Student: The target is 8-oxo-dGTP diphosphatase from Planctomycetota: MKPYGLGVKAIINDSHGQILLLRRSAQSKRFAGTWEFPGGKVDAGEAFDAALLREVAEETGLTIALDKVAGATHYEMPEIRLAVLFIEARLEAGEVRLSDEHDDYCWVPPGELAHLDMSEQLHEFIVDYLQRGGRQGV

The starting nanobody, numbered sequentially, is: QVQLQESGGGLVQAGGSLRLSCAVSGIIFSLRVLYWYRQAPGKQRELVAIINKNGNTVYADSAKGRFTISRDNTKNTVYLQMDNLKPEDTAVYYCNARQDGKGYWGQGTQVTVSS

Folding the sequences together gives this model.
């Protein structure tokens, strides 16, 4: 049986209410060139909130303040089953500086999140998230 | 083998309505996010609507207020109700589903809206 892992993703809001998305590098093994939230896998022995702050800093250089859990999704991969938590966050400091894992970024209004090319699992979460928050875009 | 088959397209006058259907087989339909796209001549394919497994929806700006995506899990079918059609809605309409990281497309159905 393949193991379970935990991933954490940040829905980072700037002072204008826009949300950060990163585009996966063309060299990525899975989902290359698709858009996603910053974040990654939680390491063994690591608290998930510390992991999220670490991943965001590594991938974007940003300092963020975490708020609340917004939901979850799940990815089935050949070597692991990954549960992913989505955590709302506010931008506290910094300008985006990408790591090699991502080749582009954008800040988008919440109502435009679902229009970007994303995994099915991410669209599954986002459509519900927008419904609950009333951020359908008008 | 995954198959998607669109139907319900045709010629309609501006202001009219059409209902598109897409019958899906070979996937676990009730667990899937379903999509409608369209492609007008000389343009790139663009998203029209999304419906997730819970029945919640998102629309492109061009479709909001005029189009309604819906699903029937007992018939493994996703629908697009298109009302108040305009000439700029003329396109080939495609349904799309994804499973195991792979996307599947139908052959498309032509919608033509005359002035």
């Amino acid at each position: 049986m393949k193991p379970y892992g935990l991933g954490v993703k940040a829905i980072i809001n700037d002072s204008h209410g826009q949300i950060l998305l990163l585009r996966r590098s063309a060299q990525s093994k899975r989902f290359a060139g698709t858009w996603e939230f910053p974040g990654g896998k939680v390491d063994a022995g690591e608290a998930f909130d510390a992991a999220l702050l670490r991943e965001v800093a590594e991938e974007t250089g940003l300092t963020i303040a975490l708020d609340k859990v917004a939901g979850a999704t799940h990815y089935e991969m050949p070597e692991i089953r990954l549960a992913v938590l989505f955590i709302e966050a506010r931008l506290e400091a910094g300008e985006v500086r990408l790591s090699d894992e991502h080749d582009d970024y954008c800040w988008v209004p919440p109502g435009e999140l679902a229009h970007l090319d994303m995994s099915e699992q991410l669209h599954e979460f986002i459509v519900d998230y927008l419904q609950r928050g009333g951020r359908q875009g008008v | 083998q995954v198959q998607l088959q669109e139907s319900g397209g045709g010629l309609v006058q501006a202001g009219g309505s059409l209902r598109l259907s897409c019958a899906v087989s070979g996937i676990i339909f009730s667990l899937r996010v379903l999509y409608w796209y369209r492609q007008a001549p000389g343009k790139q394919r663009e998203l029209v609507a999304i419906i997730n497994k819970n029945g919640n929806t998102v629309y492109a700006d061009s479709a909001k207020g005029r189009f309604t995506i819906s699903r029937d899990n007992t018939k493994n079918t996703v629908y697009l109700q298109m009302d108040n059609l305009k000439p700029e809605d003329t396109a080939v309409y495609y349904c799309n589903a994804r499973q195991d990281g792979k996307g599947y497309w139908g052959q498309g159905t032509q919608v033509t809206v005359s002035s």

Tutor: All structures and outcomes here are computed predictions, not measurements.

Student: What happens with tyrosine in place of the binder's Asn56 and asparagine in place of Thr57?

Tutor: That variant ranks worse, so the start remains the running best. In CDR2, Asn56 hydrogen-bonds to the target's Asp128. Tyrosine only lies against that stretch of helix, and the binder's Asn52 and Asn54 also lose Asp128, while Lys53 loses its salt bridge to target Glu124. Position 57 stays marginal, so I suspect the ring disrupts a polar network.

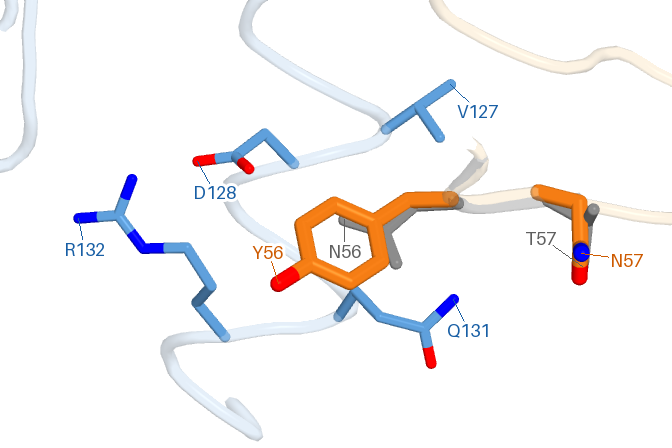
Tyrosine replacing Asn56 and asparagine replacing Thr57 near target Val127, Asp128 and Gln131, with old side chains gray, new ones orange and target residues blue. These views use one predicted model apiece and draw its polar contacts as dashes; the description keeps to bonds found in a majority of the models.

Student: And serine in place of Lys53, with phenylalanine in place of Val58?

Tutor: This ranks better and becomes the running best. Serine trades the salt bridge with target Glu124 for a hydrogen bond and keeps the backbone bond. Phenylalanine retains valine's contact with target Ala114 and exchanges Val127 for His115, although the binder's Tyr59 loses its backbone bond there. The ring may cover this patch more fully, but either substitution could be responsible.

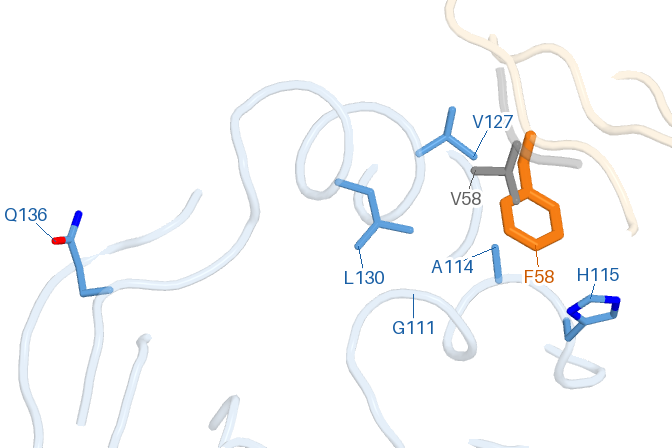
Phenylalanine replacing Val58 near target Ala114, His115, Val127 and Leu130.

Student: What about proline in place of both Ser53 and Arg98?

Tutor: It ranks far worse, with no reliable placement on the target. Ser53 bonds to target Glu124, while Arg98 in CDR3 pairs with target Asp117 and bonds to the Met118 backbone. Proline cannot donate hydrogen bonds and may distort either loop.

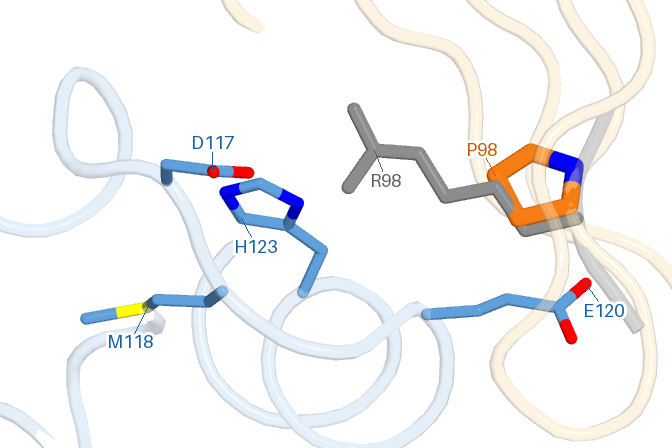
Proline replacing Arg98, overlaid on the earlier pose, near target Asp117, Met118 and Glu120.

Student: Suppose we put leucine in place of Tyr35 and tyrosine in place of Arg98?

Tutor: The variant ranks far worse, and the binder shifts. Tyr35 in CDR1 rests against target His123 and hydrogen-bonds to it, whereas leucine finds no lasting partner. Tyr98 gives up arginine's bonds and merely grazes target His115 and Leu116. Losing both footholds may explain the movement.

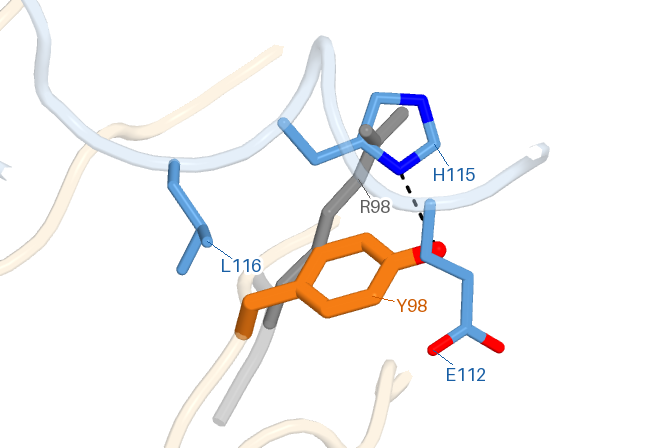
Tyrosine replacing Arg98, with the old binder overlaid on the new pose, near target His115 and Leu116.

Student: How about glutamate in place of Gly101 and lysine in place of Gly103?

Tutor: Together they rank better, giving a new running best. These CDR3 glycines offer almost no contact. Glu101 now lies against target Arg30 and Phe31, forming a salt bridge with the arginine, and Lys103 pairs with target Asp117. Matching the charges on these loops probably helps, though I cannot divide the credit.

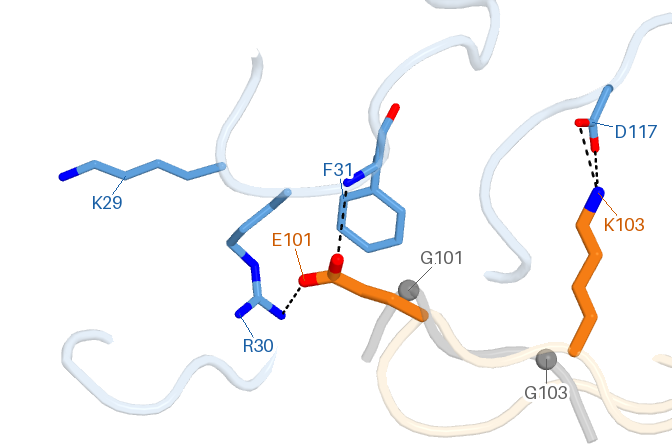
Glutamate replacing Gly101 and lysine replacing Gly103 near target Arg30, Phe31 and Asp117.

Student: And leucine in place of Val33, with aspartate in place of Glu101?

Tutor: That ranks far worse. Leucine adds contact with target His123 but loses valine's backbone bond to Glu120, and the binder's Arg32 no longer nestles against that glutamate. Aspartate keeps target Phe31 but loses Arg30, perhaps because it is too short.

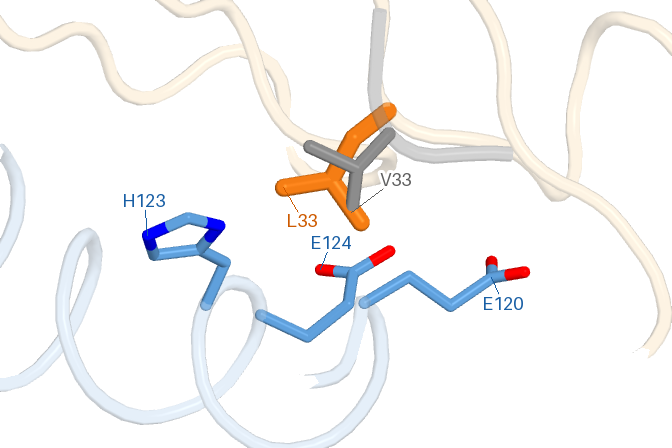
Leucine replacing Val33 near target Glu120, His123 and Glu124.

Student: What if tyrosine goes in place of both Asn56 and Arg98?

Tutor: The pair ranks worse. Again, binder positions 56 and 52 lose their hydrogen bonds to target Asp128. Tyr98 touches target Glu120 but lacks arginine's bonds to Asp117 and Met118. The added ring contacts apparently fail to compensate.

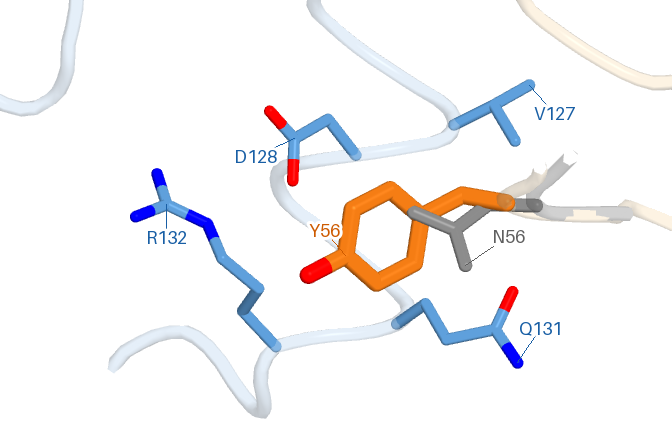
Tyrosine replacing Asn56 near target Val127, Asp128 and Gln131.

Student: What about tyrosine in place of the binder's Leu31 and serine in place of Thr57?

Tutor: The ranking is about the same, so the running best stands. Tyrosine, like leucine, only brushes target Glu120. Position 57 gains a backbone bond to target Gln131 without evident benefit. Both side chains seem peripheral.

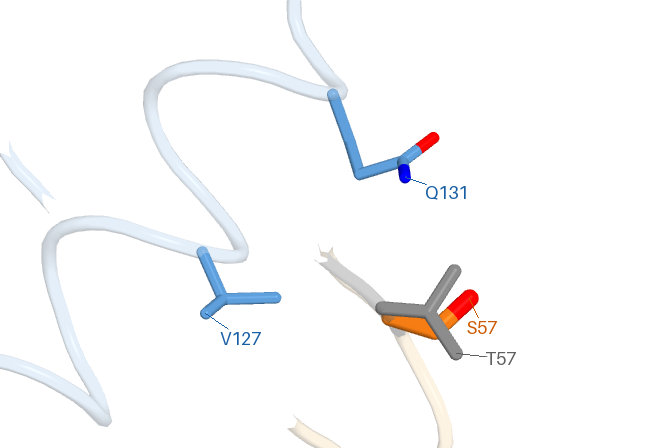
Serine replacing Thr57 near target Val127 and Gln131.

Student: And threonine in place of Val33, with tryptophan in place of Phe58?

Tutor: This ranks about level, and neither is kept. Threonine, shaped like valine, preserves the backbone bond to target Glu120 and adds a hydrogen bond to Glu124. Tryptophan keeps target Ala114 and His115, trading Leu130 for a bond to the Gly111 backbone. These may be even exchanges.

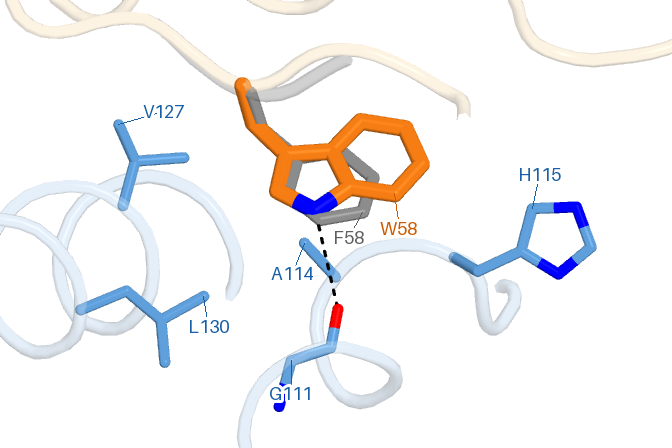
Tryptophan replacing Phe58 near target Gly111, Ala114, His115 and Leu130.

Student: How does leucine in place of Arg32 fare with phenylalanine in place of Asn56?

Tutor: It ranks far worse, and the predicted arrangement becomes uncertain. Neither hydrophobic side chain can reproduce the original bond, Arg32's salt bridge to target Glu120 or Asn56's hydrogen bond to Asp128. This acidic helix probably needs polar partners.

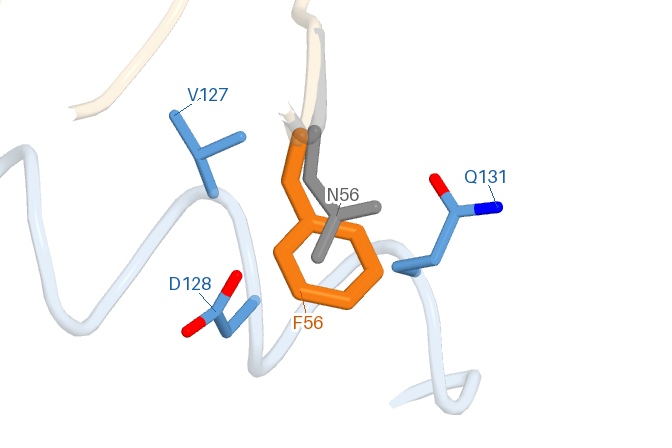
Phenylalanine replacing Asn56, overlaid on the earlier pose, near target Val127, Asp128 and Gln131.

Student: What about glutamine in place of Arg32 and isoleucine in place of Val33?

Tutor: This variant also ranks far worse. Neutral glutamine loses the salt bridge and hardly reaches target Glu120. Isoleucine still touches target Glu120 and Glu124 but, like leucine, lacks the backbone bond. Lost charge, added bulk or both could be the cause.

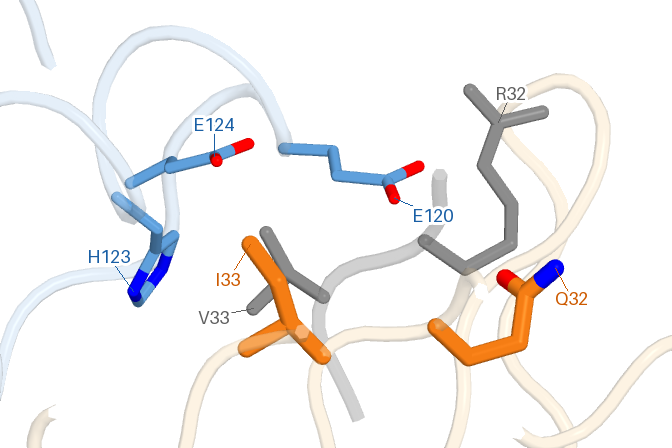
Glutamine replacing Arg32 and isoleucine replacing Val33 near target Glu120, His123 and Glu124.

Student: Suppose we use aspartate in place of Thr57 and tryptophan in place of Arg98?

Tutor: It ranks much the same, leaving the running best unchanged. Asp57 makes a backbone bond to target Gln131. Tryptophan gives up arginine's bonds but spreads across target Phe31, Ser119 and Glu120, which may compensate. Arginine therefore seems replaceable here.

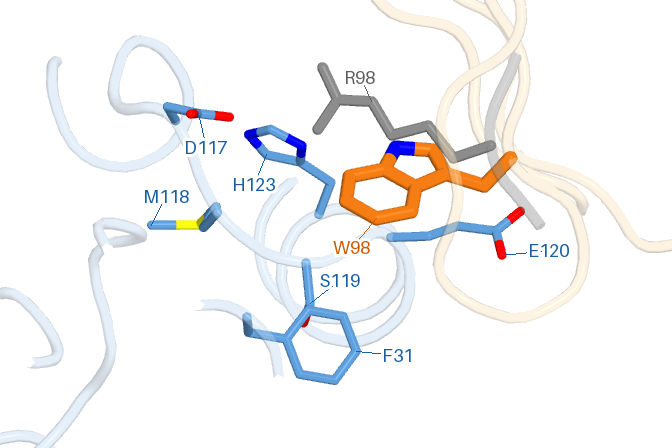
Tryptophan replacing Arg98 near target Phe31, Asp117, Ser119 and Glu120.

Student: And valine in place of Leu31, with tryptophan in place of Asn54?

Tutor: There is no real change in rank, so neither carries forward. Valine loses leucine's faint contact. Tryptophan lies against target Glu124 and Asp128, without asparagine's bond to the latter. The binder's Arg32 swaps its Glu120 salt bridge for hydrogen bonds to target Thr73 and His74, while Val33 and Ser53 lose their backbone bonds. The new contacts may offset these losses.

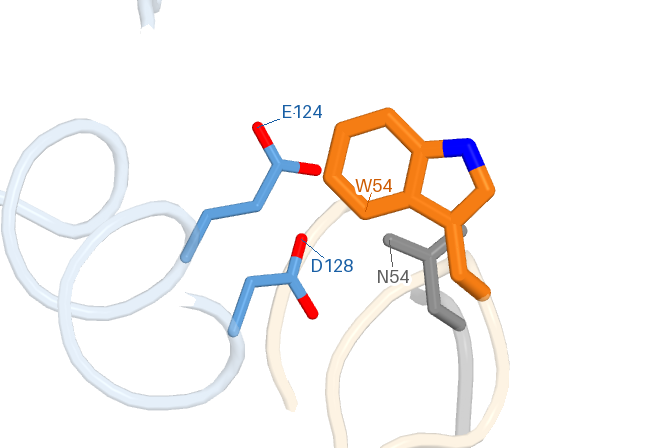
Tryptophan replacing Asn54 near target Glu124 and Asp128.

Student: What about glutamate in place of Leu31 and phenylalanine in place of Tyr35?

Tutor: That ranks better and becomes the running best. Glu31 only skims target Glu120, as leucine does. Phenylalanine stays against target His123 without tyrosine's hydrogen bond, and the binder's Ile50 loses contact with that histidine. The hydroxyl appears dispensable, but these contacts do not explain the gain.

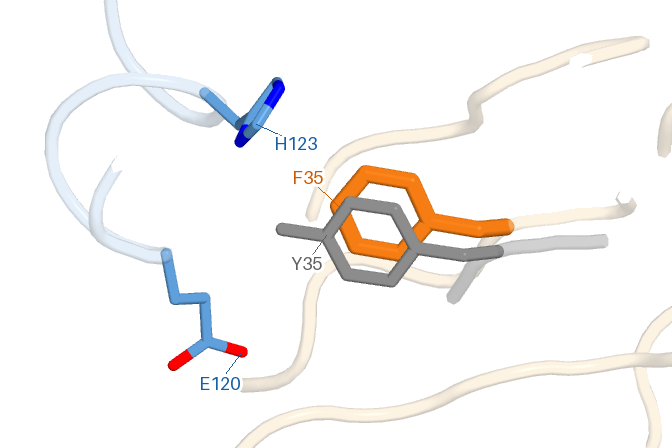
Phenylalanine replacing Tyr35 near target Glu120 and His123.

Student: And histidine in place of Ile50, with methionine in place of Asp100?

Tutor: The variant ranks far worse and docks differently. Ile50 in CDR2 rests against target Val127, while Asp100 has no lasting partner. In the new pose, histidine bonds to target Thr63, and methionine lies among target Phe48, Asp49, Lys68 and Ile87. Losing a hydrophobic contact or creating one elsewhere might drive the move.

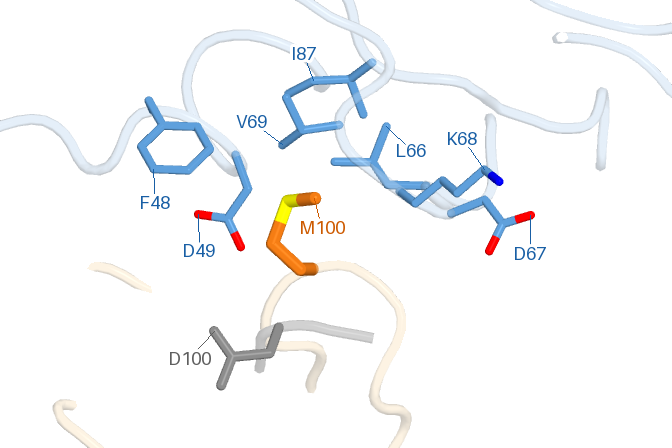
Methionine replacing Asp100, with the old binder overlaid on the new pose, near target Phe48, Asp49, Lys68 and Ile87.

Student: Which design is best overall, and what does this target want?

Tutor: The design carrying Glu31, Phe35, Ser53, Phe58, Glu101 and Lys103 ranks far better than the start, with a confidently predicted interface: QVQLQESGGGLVQAGGSLRLSCAVSGIIFSERVLFWYRQAPGKQRELVAIINSNGNTFYADSAKGRFTISRDNTKNTVYLQMDNLKPEDTAVYYCNARQDEKKYWGQGTQVTVSS

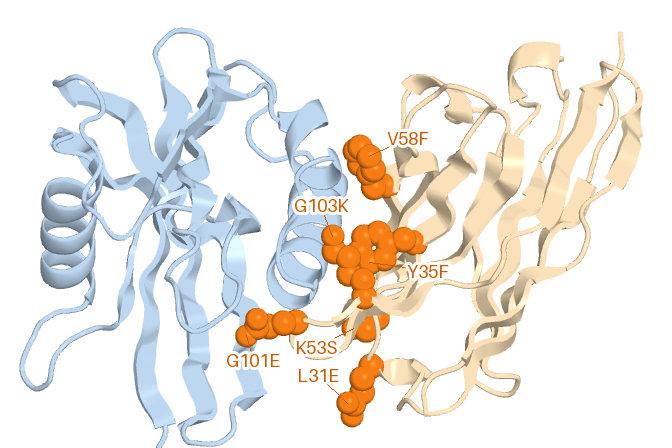
The final complex, with the target pale blue, the binder pale orange and side chains differing from the start as orange spheres.

Tutor: The predictions favor polar partners along the target's acidic helix: the binder's Arg32 for Glu120, Ser53 for Glu124, and Asn52 and Asn56 for Asp128. They also favor valine or threonine at binder position 33, aromatic rings at 35 and 58 against target His123 and Ala114, and Ile50 against target Val127. In CDR3, Glu101 and Lys103 complement target Arg30 and Asp117, and position 98 takes arginine or tryptophan. Positions 31, 54 and 57 look more tolerant.

The predictions argue against rings at 56, larger side chains at 33, uncharged ones at 32, shortening Glu101, and proline at 53 or 98. Because substitutions always come in pairs here, each single-position preference remains an inference.